# Shaping a minibinder against the repressor SmtB

The target is SmtB from Synergistota, a helix-turn-helix transcriptional repressor. The site is a mostly helical surface formed by two separate stretches of its chain, and the binder is a three-helix protein of 66 residues.

Target sequence: MTENLSDPSCGAFPRQGEHQQAKADILKAVAHPIRLAIVEMLGEGERCACKICDAFSCDRTTVSKHLAVLKSFGVVEDRKEGLFVFYRLKMPCLLPFLACLERVVRKCPCPEVPGESDGE

Starting binder: SLKEKVRKIAKETYEDQGVSEEIQKEADKFLDDFVDENKEKGFEDENIEKSADFAAFWYVSIKTSS

Co-folded model of the target and the binder:
């Protein structure tokens, strides 16, 4: 991945917590079960909006709002091709971090992870 | 090495959040494991390196929250 994020001149500005706020904002953008699932889904490749919506039982308006949140923070981007809208992950570097969280949740029922998969 | 790069990136977070030396040592160990596991999963070094920035931020934020 090349380092062409949003502003090519951002390296010249001060760093008084600017990077920390940006990281916090991105993490807030993915801090929802549906948004996490969308990010992991797009980690396997680009998908059209209709396929993304089909993966969830909630209505399309709800999924569209989650996609808008992810897009507004630069986590995903869309492109239109005719009548179809395709989404792709703009920050693939989130995937190793999410994989780490998945391992923590599955492998160790630590006190810091209240939700568990008790096998239903 | 990748682990050295990751530790270097994490230093900025440690300084910004003012974490203690003990938390820094814990975070460094966590990040070493983070690198090993994600290399095993087949992620590219560049993605692991950038992802470690988020992992370091998350880890120290949890440790400094009461």

One stretch of the site runs from the target's Gln20 to Leu27 and includes the charged Lys23. The other, from Pro92 to Val104, is largely hydrophobic but includes Arg103.

None of these binders has been made or tested, and all structures and binding effects are predictions. Each variant is compared with its parent, the best design up to that point. Mutations always refer to the binder.

## The edge near Arg103 and Pro96

The first variant, E37Q with K50R, is predicted to weaken binding. In the parent, the binder's Glu37 on helix 2 forms a salt bridge with the target's Arg103, while Lys50 on helix 3 rests against the target's Cys93. Glutamine removes the charge needed for that bridge, a plausible cost. However, the variant cannot be placed reliably on the target, and the two effects cannot be separated.

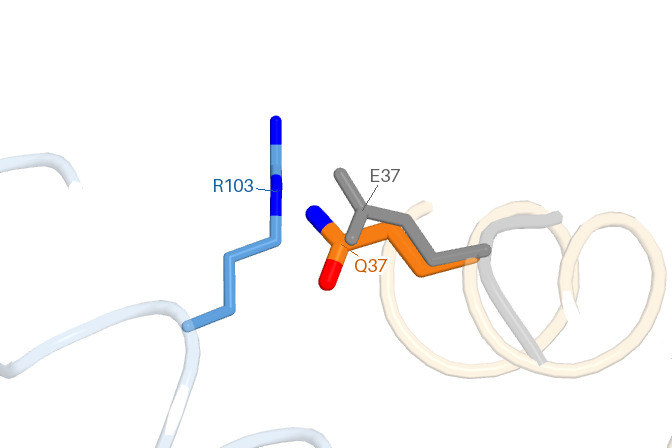
E37Q overlaid on the parent's pose near Arg103, with the old side chain gray, the new one orange and target residues blue. Only one of the repeated predictions is pictured each time, with dashes for its possible hydrogen bonds; only those that persist from model to model count as bonds in the text.

Combining E37D, F43W and N47D is predicted to be deleterious. The binding mode becomes uncertain. Aspartate keeps the charge at 37 but may fall short of the target's Arg103. Tryptophan enlarges the loop residue covering the target's Leu95, Pro96 and Ala99, and Asp47 on helix 3 brings a charge near its Pro92 and Cys93.

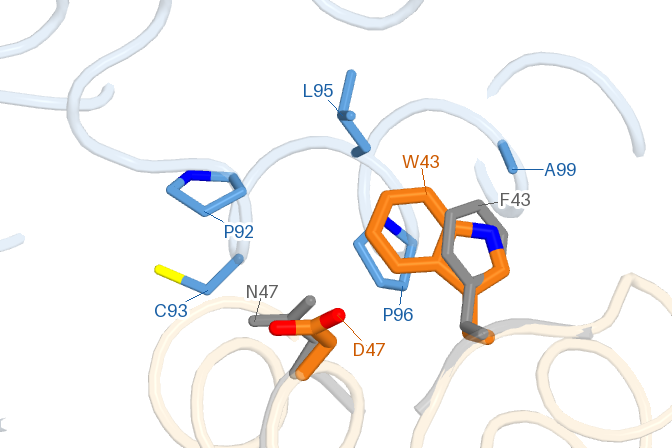
F43W and N47D overlaid on the parent's pose beside the target's Pro92, Cys93, Leu95, Pro96 and Ala99.

A variant carrying N38S, F43Y and I62V is predicted to bind better and becomes the parent. Ser38 on helix 2 only grazes the target's Pro96, which asparagine had lain against. Tyr43 keeps Leu95 and Pro96 but loses Ala99, and position 62 makes no lasting contact before or after. Tyrosine's hydroxyl may suit a partly exposed edge, but the contacts do not explain the gain.

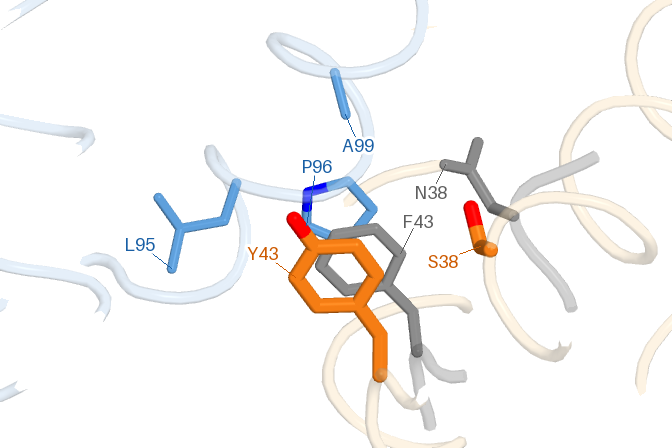
F43Y and N38S with the target's Leu95, Pro96 and Ala99.

## The face around Phe97 and Lys23

Together, S38W, S51L and W58L are predicted to weaken binding greatly. On the parent's helix 3, Ser51 hydrogen-bonds to the target backbone at Cys93 and Phe97, and Trp58 lies against the target's Phe97 and Leu101. No dependable complex emerges. Leucine may be too large for the close approach at 51 and too small to replace the rings at 58, while Trp38 adds bulk near the target's Pro96.

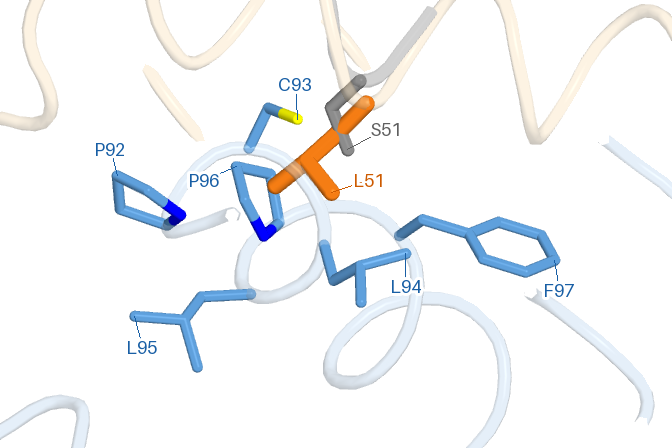
S51L overlaid on the parent's pose against target residues Pro92 to Phe97.

The set F34V, D53V and F57N is predicted to be very harmful. The binder's Phe34 had covered the target's Pro96, Phe97 and Cys100, and its Phe57 had spanned Gln20, Lys23, Ala24 and Leu27. Its Asp53 had formed a salt bridge with Lys23. The variant has no well-defined placement, probably because it gives up hydrophobic cover on both stretches along with a charge pair.

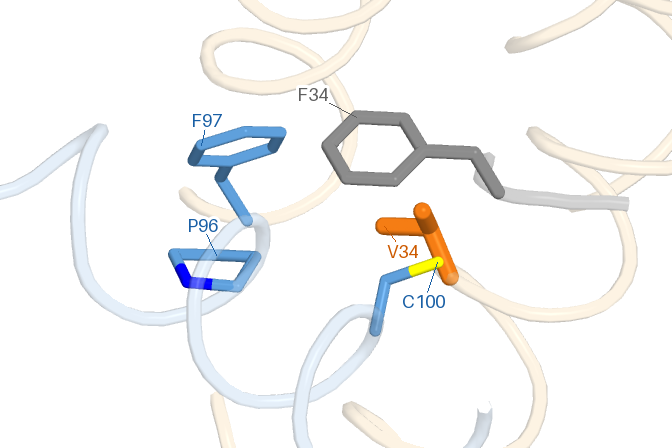
F34V beside the target's Pro96, Phe97 and Cys100.

With F34Y, S38P and S51R, the binder is predicted to bind far worse. Its position on the target is unresolved, and each mutation carries a risk. Tyr34 brings a hydroxyl to a hydrophobic patch, Pro38 removes a backbone hydrogen-bond donor from helix 2, and Arg51 puts a long, charged side chain where serine sat close to the target backbone.

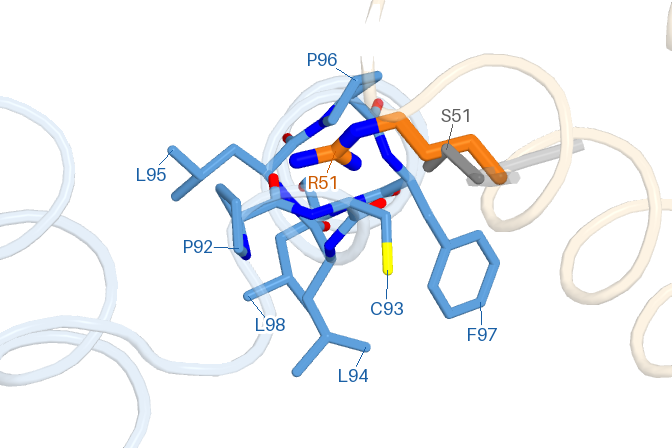
S51R overlaid on the parent's pose against target residues Pro92 to Leu98.

Pairing D53E with W58V is predicted to be strongly deleterious. Glutamate could in principle still pair with the target's Lys23, whereas valine offers little of tryptophan's surface to Phe97 and Leu101. That makes position 58 the likelier cause, though no trustworthy pose is available to check.

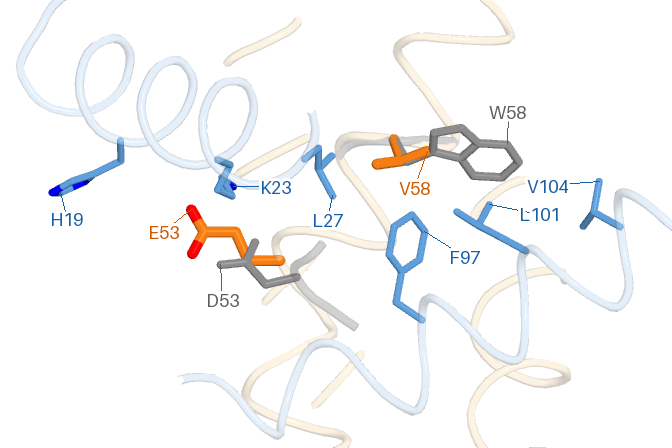
W58V and D53E overlaid on the parent's pose near the target's Lys23, Leu27, Phe97, Leu101 and Val104.

The combination of E40S, S51A and A52S is predicted to be neutral, and the parent is kept. Positions 40 and 52 have no consistent contact with the target in either form. Ala51 stays against the target's Pro96 but loses serine's hydrogen bonds. Those bonds therefore appear dispensable, and small size may matter more here than polarity.

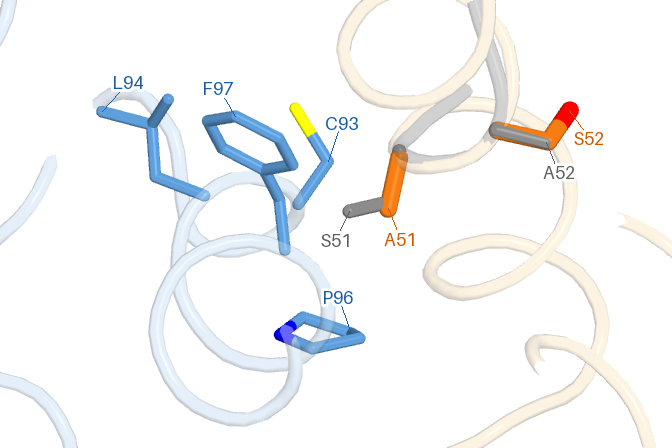
S51A and A52S with the target's Cys93, Leu94, Pro96 and Phe97.

Introducing Y43N, K50P and F57L is predicted to weaken binding severely. The complex is too uncertain to read new contacts from. Asparagine removes the ring over the target's Leu95 and Pro96, and leucine offers less surface along Gln20 to Leu27. Proline, replacing the lysine beside the target's Cys93, may also distort helix 3.

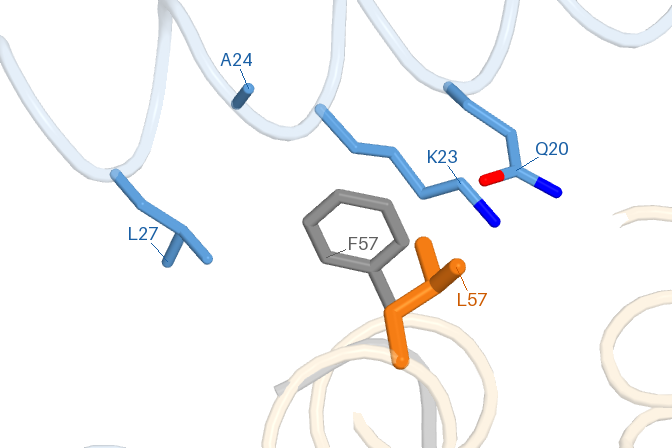
F57L overlaid on the parent's pose beside the target's Gln20, Lys23, Ala24 and Leu27.

The variant with S38N, Y43F and W58Y is predicted to bind much worse. No reliable pose is found. The first two mutations restore starting residues beside the target's Pro96, presumably giving back some of the earlier gain. Since the starting design does hold a pose with those residues, suspicion also falls on Tyr58, whose smaller ring may cover Phe97 and Leu101 poorly.

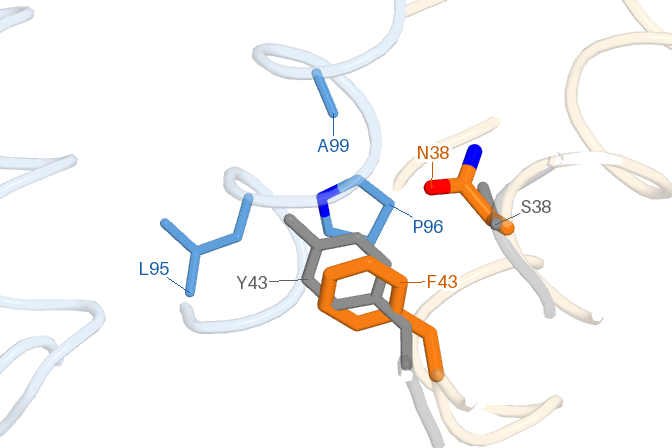
Y43F and S38N near the target's Leu95, Pro96 and Ala99.

F34W and A55V together are predicted to be highly deleterious. In the parent, Phe34 and helix 3's Ala55 both touch the target's Phe97. The variant enlarges both and has no clear binding mode. Crowding is a reasonable inference, and valine also favors helices less than alanine does.

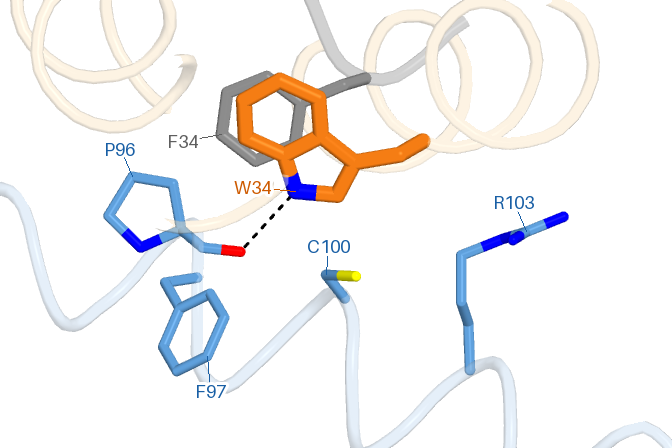
F34W beside the target's Pro96, Phe97, Cys100 and Arg103.

The pair S51G and F54L is predicted to strengthen binding greatly and is carried forward. Gly51 only brushes the target's Cys93 and Phe97, without serine's hydrogen bonds. Phe54 had reached the target's Lys23, Ile26, Leu27, Leu94 and Phe97, whereas Leu54 meets just Lys23 and Ile26. Meanwhile, Thr13 on the binder's helix 1 gains a hydrogen bond to the target's Gln20.

Lost contacts alone do not explain the improvement. Smaller side chains may let helix 3 settle more comfortably, though neither mutation can be credited on its own.

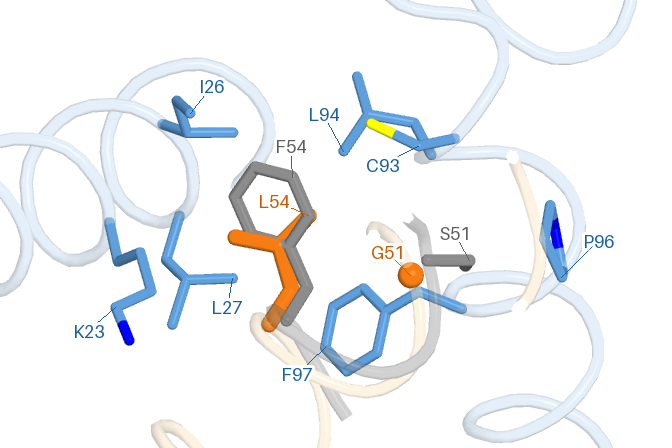
F54L and S51G among the target's Lys23, Ile26, Leu27, Cys93, Leu94, Pro96 and Phe97.

## The flanks at Gln20 and Ala99

Applied to this parent, T13A, F30V and F57W are predicted to be very harmful. Alanine cannot make Thr13's hydrogen bonds to the target's Gln20 and Lys23. Valine shortens the helix 2 side chain that reached Cys100, and tryptophan may fit poorly in Phe57's place beside Ala24 and Leu27. The variant's placement is uncertain, so these remain inferences.

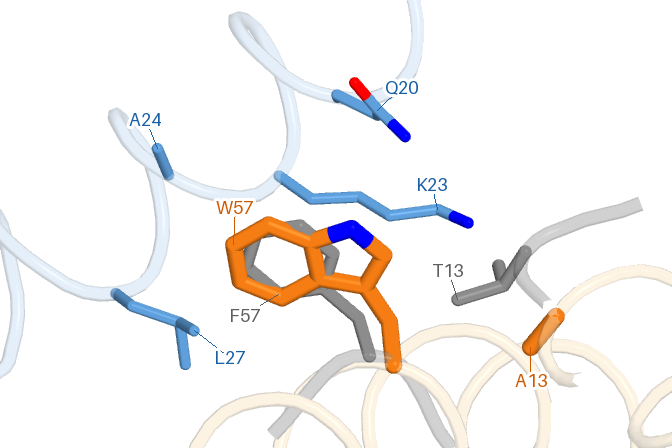
F57W and T13A with the target's Gln20, Lys23, Ala24 and Leu27.

A variant combining Q17E, K41R and A55Y is predicted to bind far worse. Position 17 on helix 1 still only skims the target's Gln20. Arg41 on helix 2 keeps Ala99 and adds a salt bridge to the target's Glu102, Tyr55 reaches Cys100 as well as Phe97, and Phe30 picks up Val104.

Across the interface, however, Thr13 loses its hydrogen bond to Gln20 and Asp53 no longer packs against Lys23. The bulky tyrosine may shift the binder, adding contacts on one stretch at the expense of the other.

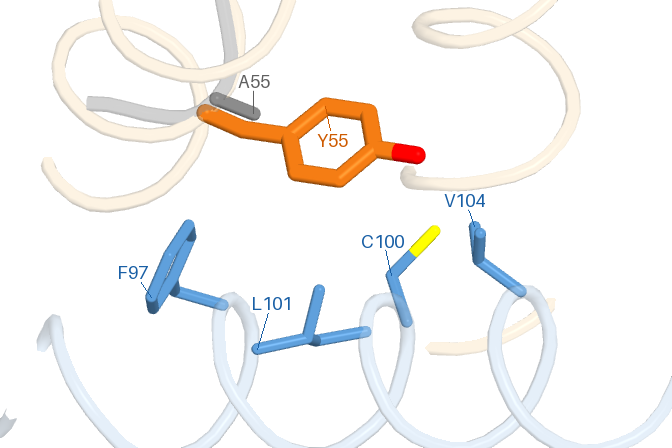
A55Y beside the target's Phe97, Cys100, Leu101 and Val104.

The mutations Q17M, E40A and K41E are predicted to be beneficial, and this variant becomes the parent. Met17 remains marginal to the target's Gln20, and position 40 still makes no regular contact. Glu41 trades lysine's contact with the target's Ala99 for a salt bridge with Arg103. Reversing the charge beside that arginine is the most evident explanation, although the other mutations may contribute.

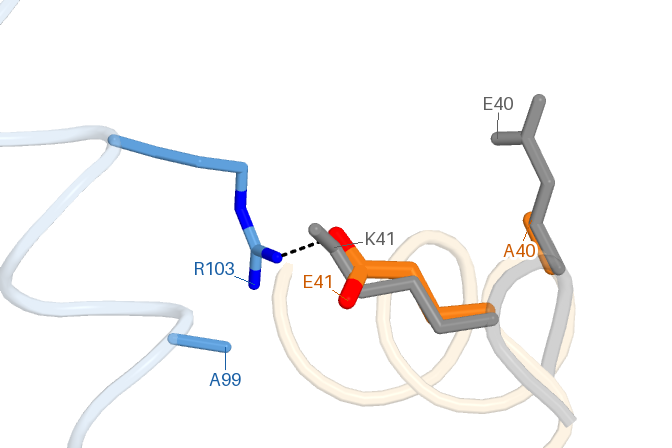
K41E and E40A near the target's Ala99 and Arg103.

## Between Leu27 and Phe97

Making F34H, A55G and F57L is predicted to weaken binding sharply. The model yields no convincing complex. Histidine puts a polar ring against the target's Pro96, Phe97 and Cys100, glycine removes the methyl group touching Phe97 and may loosen helix 3, and leucine again reduces the cover over Gln20 to Leu27.

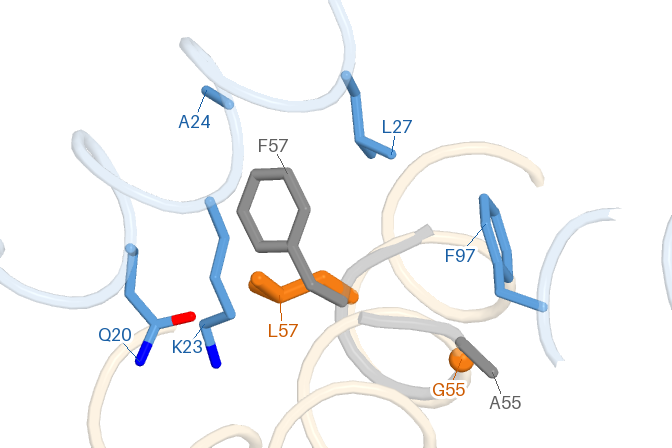
F57L and A55G overlaid on the parent's pose with the target's Gln20, Lys23, Ala24, Leu27 and Phe97.

The variant bearing K50T, D53E and L54I is predicted to bind worse. Thr50 retains the target's Cys93, and Glu53 retains the salt bridge to Lys23. Leu54, which in this parent contacts only Lys23, gives way to an isoleucine that meets Leu27 and Phe97 instead, and Thr13 loses its packing against Gln20. Threonine and isoleucine both branch close to the backbone, which may alter how helix 3 sits.

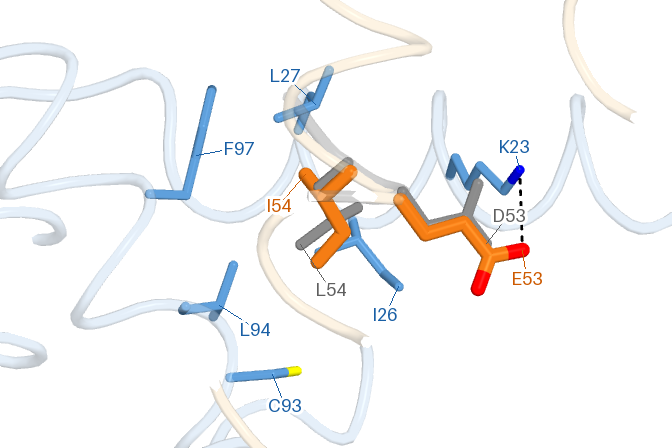
L54I and D53E among the target's Lys23, Ile26, Leu27, Cys93, Leu94 and Phe97.

E37Y with L54W is predicted to be strongly deleterious. Tyr37 lies against the target's Arg103 as glutamate did, but without the complementary charge. Trp54 extends beyond Lys23 to Ile26, Leu27, Cys93, Leu94 and Phe97, while Thr13 again loses its packing against Gln20. Bulk at 54 may wedge the binder out of its preferred position, so wider contact need not mean a better fit.

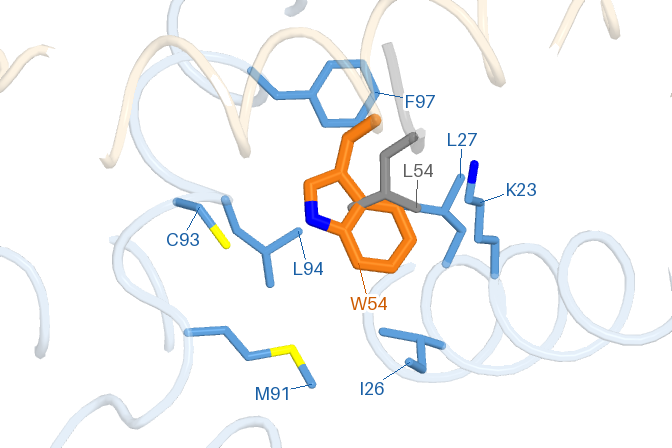
L54W among the target's Lys23, Ile26, Leu27, Cys93, Leu94 and Phe97.

## What the SmtB surface asks of a binder

The best design carries Q17M, N38S, E40A, K41E, F43Y, S51G, F54L and I62V. It is predicted to bind far better than the starting design, with a confidently modelled interface.

Final binder: SLKEKVRKIAKETYEDMGVSEEIQKEADKFLDDFVDESKAEGYEDENIEKGADLAAFWYVSVKTSS

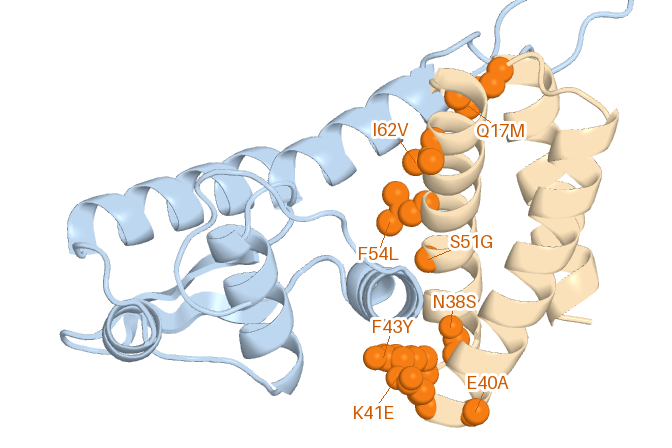
The whole final complex, with the target pale blue, the binder pale orange and side chains that differ from the start as orange spheres.

The predictions favor a set of specific aromatic side chains: the binder's Phe34 over the target's Pro96, Phe97 and Cys100, Phe57 along Gln20 to Leu27, and Trp58 against Phe97, Leu101 and Val104. Every variant replacing one of these is predicted to bind far worse, although each also carries other mutations. The binder's Phe30 and Tyr43 extend this cover to Cys100 and to Leu95 and Pro96.

Where helix 3 lies close to the target, the predictions favor modest size: glycine at 51, leucine at 54 and alanine at 55. Around the edges they favor polar partners, with the binder's Thr13 and Asp16 at the target's Gln20 and Lys23, Asp53 paired with Lys23, and Glu37 and Glu41 facing Arg103.

They disfavor bulk at 51, 54 and 55, proline within the contacting helices, and added contacts on one stretch of the site that come at the cost of the hold on Gln20 and Lys23.